# Swaps in a minibinder against a phage tail protein

The target was a phage tail protein from Nitrosomonadales, possibly a single domain of it.

Target sequence: MLTDLVLARITSQVSGLGSTGIAANLAAIKRGTTKFPAVFVVPKNRRGTGNRYMTGVVAQKREVRIQIVMAVRNISGVTGSKAITDIEQLYDLIDGALFGYCPSADHDPMMLESGQMIELRDGECWWVDEYVTAFDRRV

Starting minibinder: MSVKEILEEMKKKLEKMLEMSAEELASEEVLKEFYQIYNDYKIVLRRNEKKLEDEELKEAFREVFRLMRQIILKLNVYYKEKKEEEER

Structure prediction before any mutation:
Amino acid sequence: MLTDLVLARITSQVSGLGSTGIAANLAAIKRGTTKFPAVFVVPKNRRGTGNRYMTGVVAQKREVRIQIVMAVRNISGVTGSKAITDIEQLYDLIDGALFGYCPSADHDPMMLESGQMIELRDGECWWVDEYVTAFDRRV
Amino acid sequence: MSVKEILEEMKKKLEKMLEMSAEELASEEVLKEFYQIYNDYKIVLRRNEKKLEDEELKEAFREVFRLMRQIILKLNVYYKEKKEEEER
């Protein structure tokens, strides 16, 4: 599955991670986070389905989106500045592993399309990046 | 313009935006310009997806997005601080 391939890439390329996994939503991620820094892969919706096959698959691309949820904890800063520095370092490492990476021979290179802070509180910073790839798939 | 020239122009604009205060960045005019660059970046990236095996070009795309993420982070922190002030 795409999420397994992406998680395996992350854990092979980025050292020093605490909790990691695949999760359906943020609540599951927070329950599964026991050690920082944490990185979770979240599957998202697929797009571009429903085309008919007349001559082949190449005319039909299916976008697949996944989110990478990242969390750090650093309580040494008064304003949360240390956690902000830590999350910036983490998401740079993650995109170094994923940006332009083909999860399989059938997938386009992963492209980072968006990033957003989820939460900054109590020395914790939670961030999500969203990646898109595409593949040719016969239903 | 070449893809590298387009990315360099985006980079220069984003670097100037990062010099602004969060309040200036959050202004309607500046946000419109930022999100225009953000949307243009996605279009350029998608048009060049097959060239991402070129490490120099890949790193150029990553540098531009890193600047955009720094702006997004600066804005997110600003909005969080504004919300906390309103809740006092």
């Amino acid at each position: 599955m795409l999420t397994d391939l992406v998680l395996a890439r992350i854990t092979s390329q980025v050292s020093g991670l605490g909790s990691t996994g695949i999760a359906a939503n943020l609540a599951a991620i927070k329950r599964g986070t026991t050690k920082f820094p944490a990185v979770f892969v979240v599957p998202k919706n697929r797009r571009g389905t429903g085309n008919r096959y007349m001559t082949g698959v190449v005319a039909q691309k299916r976008e697949v989106r996944i989110q990478i949820v990242m969390a750090v904890r650093n309580i040494s800063g008064v304003t949360g500045s240390k956690a902000i520095t830590d999350i910036e370092q983490l998401y740079d490492l993650i995109d170094g592993a994923l940006f332009g990476y083909c999860p399989s021979a059938d997938h386009d290179p992963m492209m980072l399309e968006s990033g957003q802070m989820i939460e900054l509180r109590d020395g914790e910073c939670w961030w999500v990046d969203e990646y898109v790839t595409a593949f040719d798939r016969r239903v | 313009m070449s893809v590298k020239e387009i990315l360099e122009e985006m980079k220069k604009k984003l670097e100037k935006m990062l010099e602004m205060s969060a309040e200036e960045l959050a202004s309607e005019e500046v946000l419109k310009e930022f999100y225009q660059i953000y949307n243009d970046y996605k279009i350029v990236l998608r048009r060049n997806e097959k060239k991402l095996e070129d490490e120099e070009l890949k790193e150029a795309f990553r540098e531009v997005f890193r600047l955009m993420r720094q702006i997004i982070l600066k804005l997110n922190v600003y909005y969080k601080e504004k919300k906390e002030e309103e809740e006092r």

All structures here were computed rather than measured, and every verdict on binding is a prediction drawn from a modeled interface.

Candidate 1. R62Y was predicted to bind far more weakly than the starting design, which served as the baseline. In helix 4 of the binder, Arg62 had formed a salt bridge with target Asp95, hydrogen-bonded to the backbone of Asp92 and lain against Phe99. The variant could not be placed reliably. Tyrosine has no positive charge to offer this acidic stretch of target helix, which probably contributed.

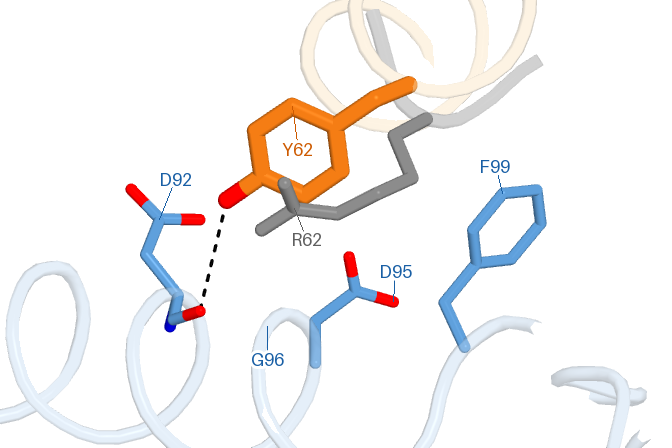
R62Y laid out near target Asp92, Asp95 and Phe99, with the old side chain in gray, the new one in orange and target residues in blue. The close-ups each come from a single predicted structure, whose polar contacts are dashed; the discussion ignores those that don't recur across predictions.

Candidate 2. F65M underperformed the baseline in silico. Binder Phe65, in helix 4, had rested on the target strand at Leu112, Glu113 and Ser114, whereas methionine reached only Leu112 and Ser114. Elsewhere, binder Leu73 gained contact with target Tyr91, but binder Lys42 left Glu113 and binder Asn76 lost its hydrogen bond to Gln116. A flexible chain seemed to cover this strand less well than a flat ring.

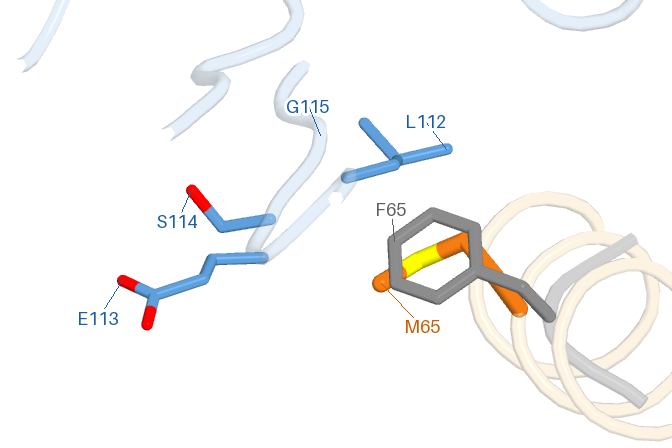
F65M beside target Leu112, Glu113, Ser114 and Gly115.

Candidate 3. R66N was expected to reduce affinity sharply. Arg66, in binder helix 4, had only grazed target Asp92, and the variant yielded no dependable model of the complex. So light a contact did not explain so large a loss. Asparagine is a poor helix former and may have unsettled this part of the binder.

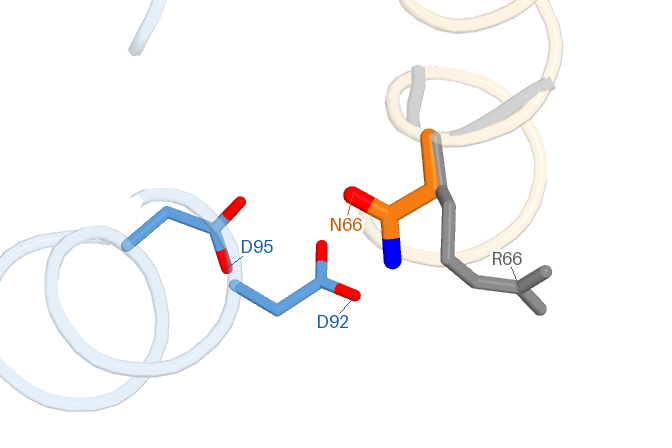
R66N overlaid on the baseline's pose, near target Asp92 and Asp95.

Candidate 4. R46K was predicted to be neutral, and the baseline was kept. From binder helix 3, Arg46 had made salt bridges with target Glu63 and Glu113 and leaned on Met111, while sitting close to the like charge of target Arg65. Lysine merely brushed Glu63 and Met111, and binder Lys42 lost touch with Glu113. The salt bridges may have been worth little, or easing the repulsion may have offset their loss.

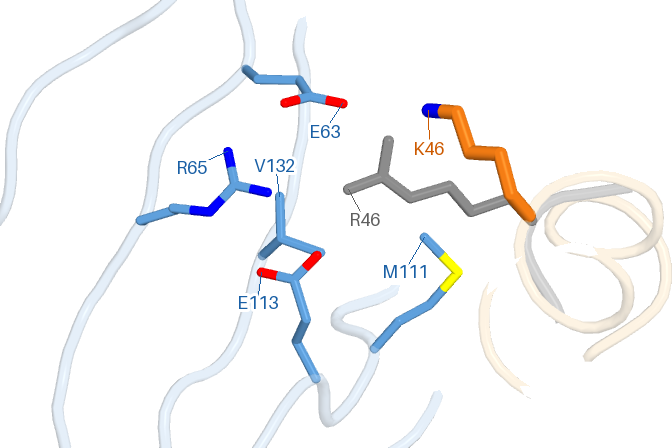
R46K among target Glu63, Arg65, Met111 and Glu113.

Candidate 5. R69V was predicted to be strongly deleterious. Arg69, in binder helix 4, had lain against target Tyr91 and Trp127 while forming salt bridges with Asp92, Asp95 and Asp129. With valine, the binder's position became uncertain. Arginine suits such a site because it can lie along aromatic rings and still present a charge to the surrounding acids, and short, neutral valine probably did neither job.

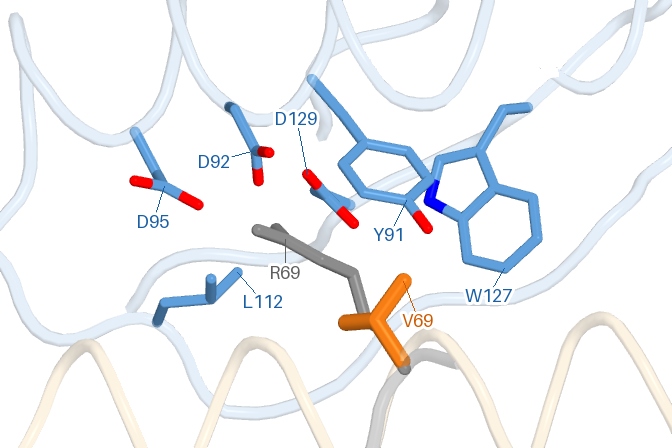
R69V overlaid on the baseline's pose, with target Tyr91, Asp92, Asp95, Trp127 and Asp129.

Candidate 6. F65K underperformed by a wide margin in silico. The binder gave up the ring that had covered target Leu112, Glu113 and Ser114, and no reliable pose emerged. Although Glu113 is acidic, a positive charge was no substitute. The likely costs were the lost ring and the burial of a charged group, consistent with the milder penalty for nonpolar methionine.

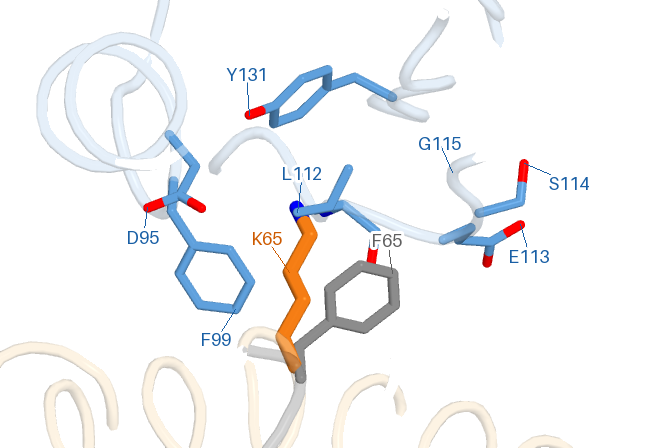
F65K overlaid on the baseline's pose, with target Leu112, Glu113, Ser114 and Phe99.

Candidate 7. R69L was predicted to diminish binding greatly. Leucine is longer than valine and favors helices, so in principle it could have taken over some of binder Arg69's contact with target Tyr91 and Trp127. Yet this variant also lacked a trustworthy pose. Together, the two swaps suggested that hydrophobic bulk could not replace the charge facing Asp92, Asp95 and Asp129.

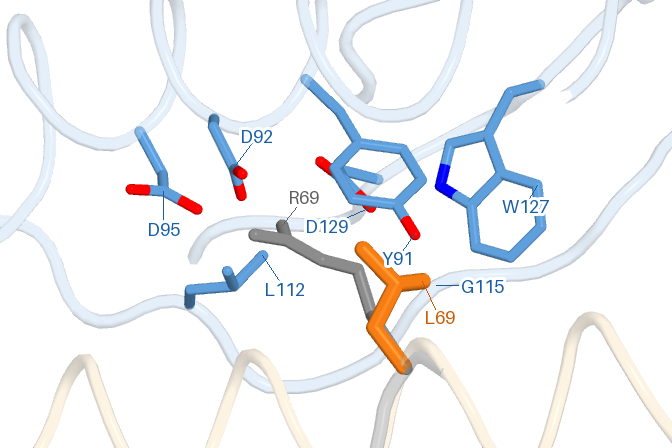
R69L overlaid on the baseline's pose, with target Tyr91, Asp92, Asp95, Trp127 and Asp129.

Candidate 8. V77I was predicted to bind much more weakly. Val77, in binder helix 4, had made only faint contact with target Ile84, Met117 and Leu120, and isoleucine settled against Ile84. Farther away, binder Arg46 moved from target Arg65 and lost its salt bridge with Glu113, and binder Phe65 also left Glu113. The extra methyl group may have shifted the binder, though these changes did not clearly account for the size of the drop.

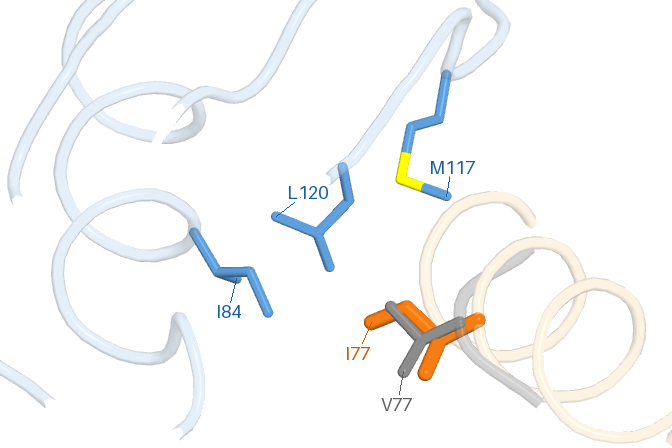
V77I beside target Ile84, Met117 and Leu120.

Candidate 9. F61I was expected to reduce affinity substantially. Phe61, in binder helix 4, had rested against Phe99 in a target loop, as had binder Leu45, Leu52, Lys58 and Arg62. The isoleucine variant could not be docked with any certainty. Isoleucine is hydrophobic too, so the loss pointed to a need for the ring's size and shape around Phe99.

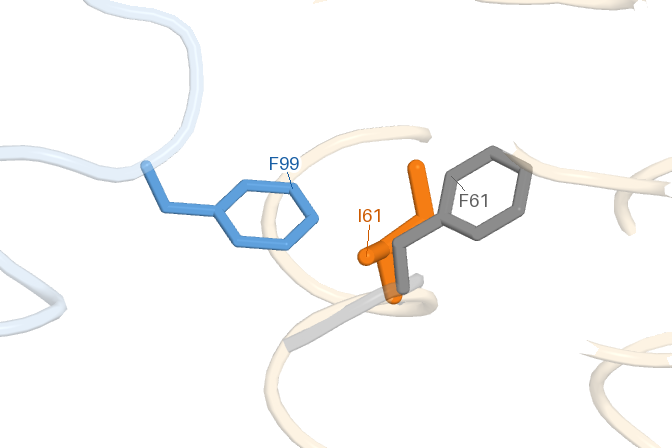
F61I overlaid on the baseline's pose, next to target Phe99.

Candidate 10. F65R/K80R was predicted to be highly deleterious. In helix 4, binder Phe65 had covered target Leu112 through Ser114, and Lys80 had touched target Leu120. No reliable complex was obtained. The swaps were not separated, but the earlier result with lysine at position 65 made the charge placed there the likelier cause.

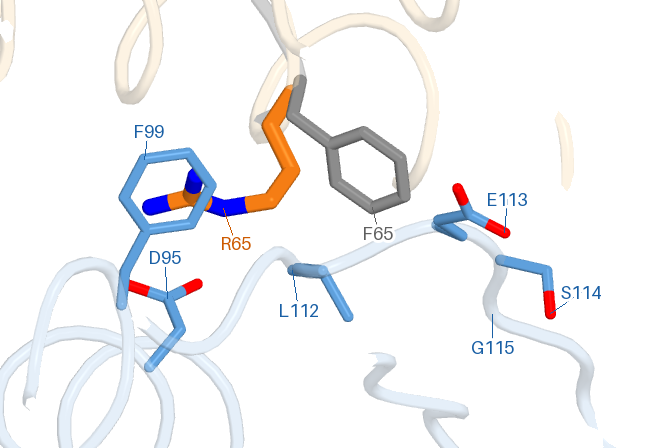
F65R overlaid on the baseline's pose, with target Leu112, Glu113, Ser114 and Phe99.

Candidate 11. I72T outperformed the baseline in silico and replaced it. Ile72, in binder helix 4, had leaned on target Gln116, whereas threonine touched Trp127. Binder Asn76 lost its hydrogen bond to Gln116. A smaller, more polar side chain may have sat more easily against these target strands, although the contacts alone gave no clear reason for the gain.

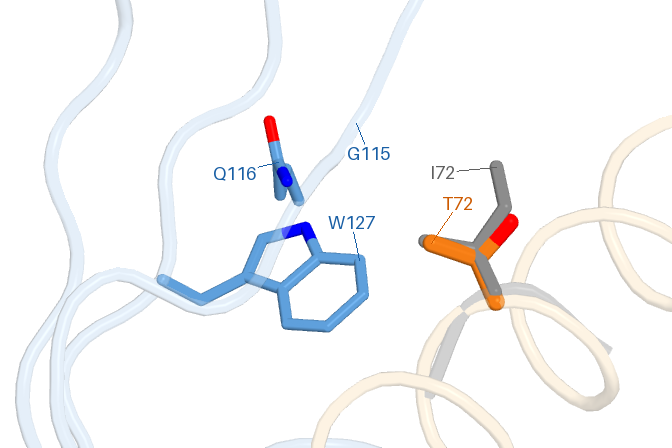
I72T beside target Gly115, Gln116 and Trp127.

Candidate 12. L52N, made on the baseline now carrying I72T, was predicted to bind far more weakly. Leu52, in binder helix 3, had covered Phe99 and Gly100 in the target loop. With asparagine, the binder found no well-defined position. A small polar amide was probably a poor partner for that nonpolar surface.

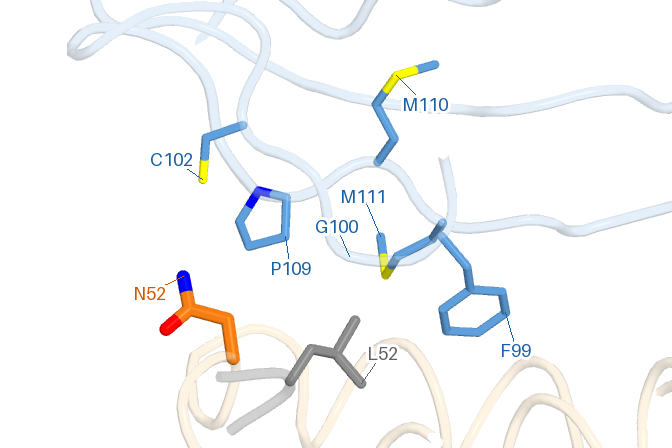
L52N overlaid on the baseline's pose, with target Phe99, Gly100, Pro109 and Met111.

Candidate 13. E49D/R69E was predicted to diminish binding severely. Glu49, in binder helix 3, had touched target Met111 close to the like-charged Asp108. Binder Arg69 had held its aromatic and acidic partners, along with a hydrogen bond to the backbone of target Tyr91. The variant's placement was unreliable. Putting an acid among Asp92, Asp95 and Asp129 could plausibly explain the result, but E49D could not be judged separately.

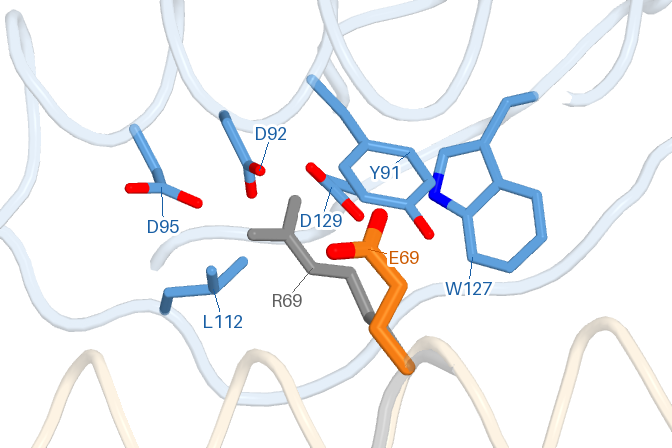
R69E overlaid on the baseline's pose, with target Tyr91, Asp92, Asp95, Trp127 and Asp129.

Candidate 14. E49K was expected to enhance affinity, and it joined I72T in the baseline. Where binder Glu49 had faced a like charge at target Asp108, lysine lay against that loop residue and formed a salt bridge with it, while keeping the contact with Met111. Turning repulsion into attraction apparently outweighed the new proximity to target Lys61.

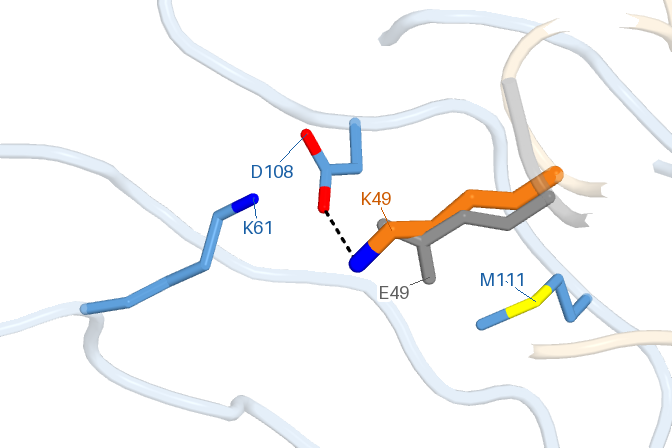
E49K among target Lys61, Asp108 and Met111.

Candidate 15. R62W underperformed heavily in silico. Tryptophan spread over target Asp95, Gly96 and Phe99, but lost binder Arg62's salt bridges with Asp92 and Asp95 and its hydrogen bond to the Asp92 backbone. Binder Tyr38 also let go of target Ser114 and Gly115. New contacts, including a salt bridge from binder Lys42 to target Glu113, did not compensate. As with tyrosine, a ring seemed unable to stand in for arginine's polar interactions.

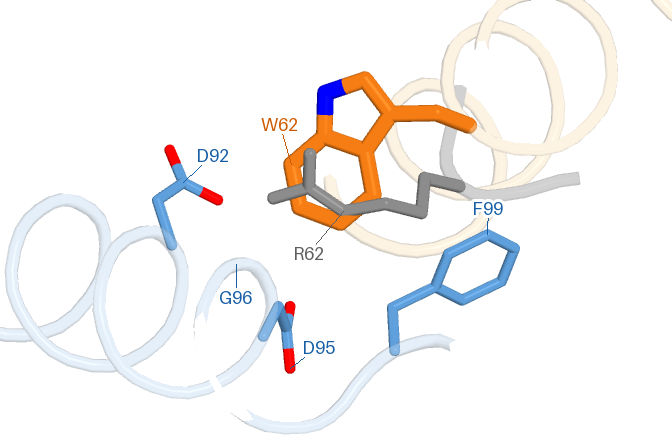
R62W beside target Asp92, Asp95, Gly96 and Phe99.

Candidate 16. L57I/R66H was predicted to bind more tightly, and both helix 4 swaps were carried forward. Binder position 57 had no steady contact with the target before or after. Arg66, which in this baseline formed a salt bridge with target Asp92, gave way to a histidine that lay against Asp92 and Asp95 and hydrogen-bonded to Asp95. Binder Leu52 also gained contact with target Pro109. The histidine ring may have fitted these acids well, but neither swap was tested alone, so the credit stayed with the pair.

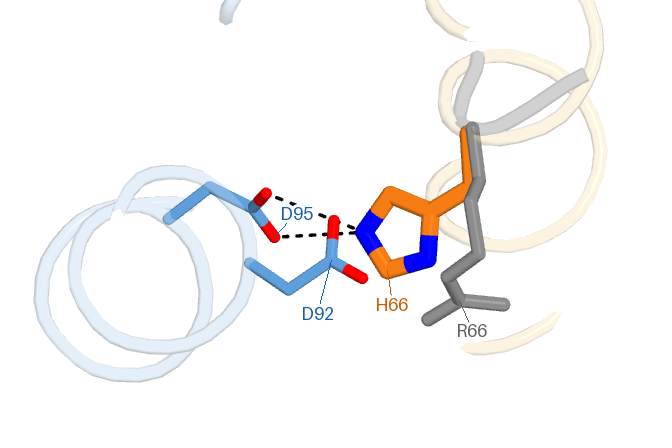
R66H beside target Asp92 and Asp95.

Candidate 17. N76F was predicted to be markedly deleterious. Asn76, in binder helix 4, had touched target Met117 and hydrogen-bonded to its backbone. Phenylalanine reached across Met117, Ile118 and Glu119 but could not make that bond. Binder Leu73 gained contact with Met117, while binder His66 lost Asp92. The strand's backbone seemed to need a polar partner more than extra cover, and the bulky ring may also have displaced the helix.

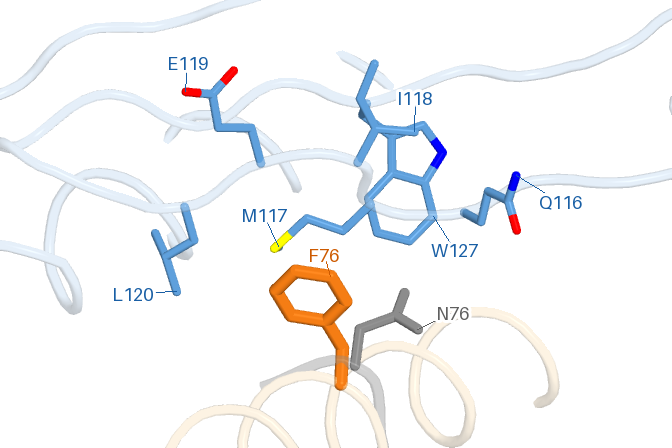
N76F beside target Gln116, Met117, Ile118 and Glu119.

Candidate 18. R69M/T72G was expected to reduce affinity greatly. Methionine removed the charge with which binder Arg69 had engaged target Asp92, Asp95 and Asp129. Glycine replaced binder Thr72, which in this baseline only skimmed target Gly115, Gln116 and Trp127. No dependable pose was found. The result matched the other replacements of Arg69, though glycine may also have weakened helix 4.

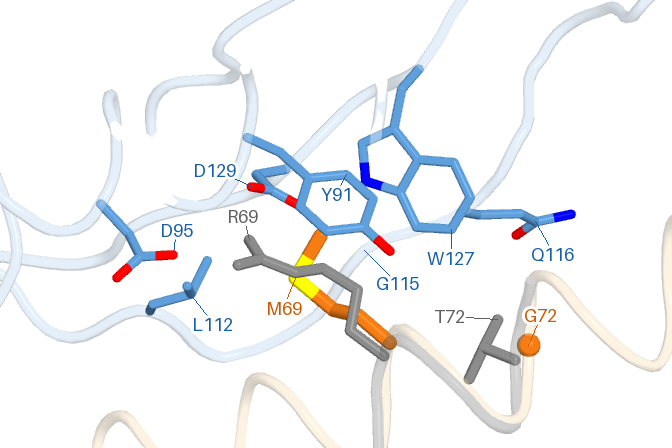
R69M/T72G overlaid on the baseline's pose, with target Tyr91, Asp95, Gln116, Trp127 and Asp129.

Candidate 19. L45V was predicted to bind much more weakly, leaving the baseline unchanged. Leu45, in binder helix 3, had spanned target Phe99 and Met111. The valine variant could not be positioned reliably. Valine is shorter and less at home in a helix, so it may have left a gap against these hydrophobic residues.

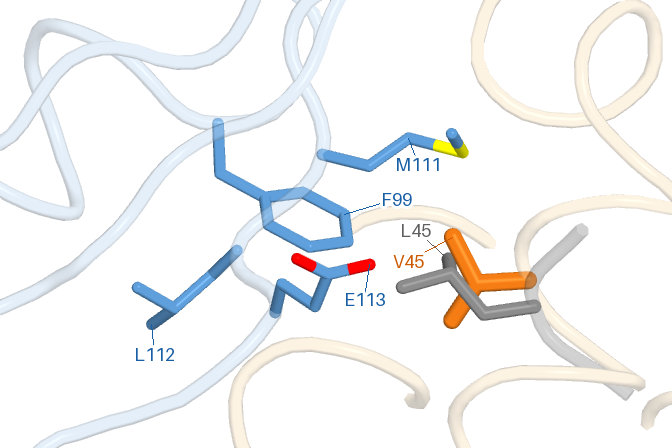
L45V overlaid on the baseline's pose, with target Phe99, Met111, Leu112 and Glu113.

The best design overall was candidate 16, carrying E49K/L57I/R66H/I72T. It far outperformed the starting design in silico, and its interface was modeled with confidence.

Final sequence: MSVKEILEEMKKKLEKMLEMSAEELASEEVLKEFYQIYNDYKIVLRRNKKKLEDEEIKEAFREVFHLMRQITLKLNVYYKEKKEEEER

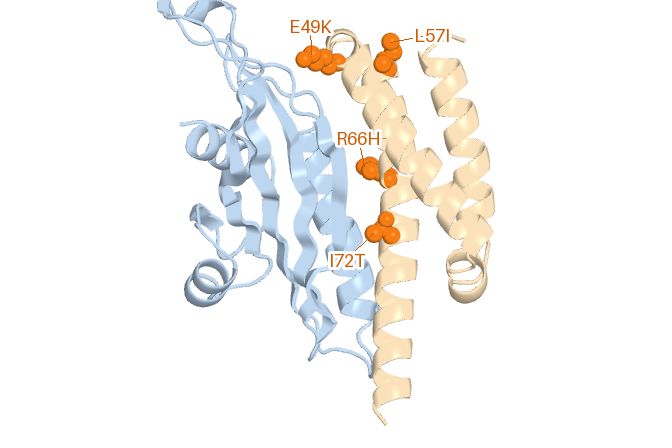
The whole final complex, with the target in pale blue, the binder in pale orange and the side chains that differ from the start as orange spheres.

The predictions favored a binder that met the target's acidic patch with long, positively charged side chains. Binder Arg69 engaged target Asp92, Asp95 and Asp129 while lying against Tyr91 and Trp127, and binder Arg62 linked the same acidic helix to Phe99. Every candidate that replaced either arginine fared far worse in silico. Nearby, histidine at binder position 66 was favored when paired with Ile57, whereas asparagine was not. At position 49, lysine was preferred to glutamate opposite target Asp108. Position 46 accepted either arginine or lysine.

The predictions also favored well-fitted nonpolar side chains: binder Leu45, Leu52 and Phe61 around target Phe99, and binder Phe65 over the strand from Leu112 to Ser114. Farther along helix 4, they preferred modest ones, namely Thr72, Val77 and an Asn76 able to hydrogen-bond to the backbone of target Met117.

The changes to avoid, by these predictions, were removing the charge at binder position 62 or 69, introducing one at 65, shrinking or making polar the residues around target Phe99, and adding bulk at 76 or 77. Broader contact alone was not rewarded when it cost a well-placed salt bridge or backbone hydrogen bond.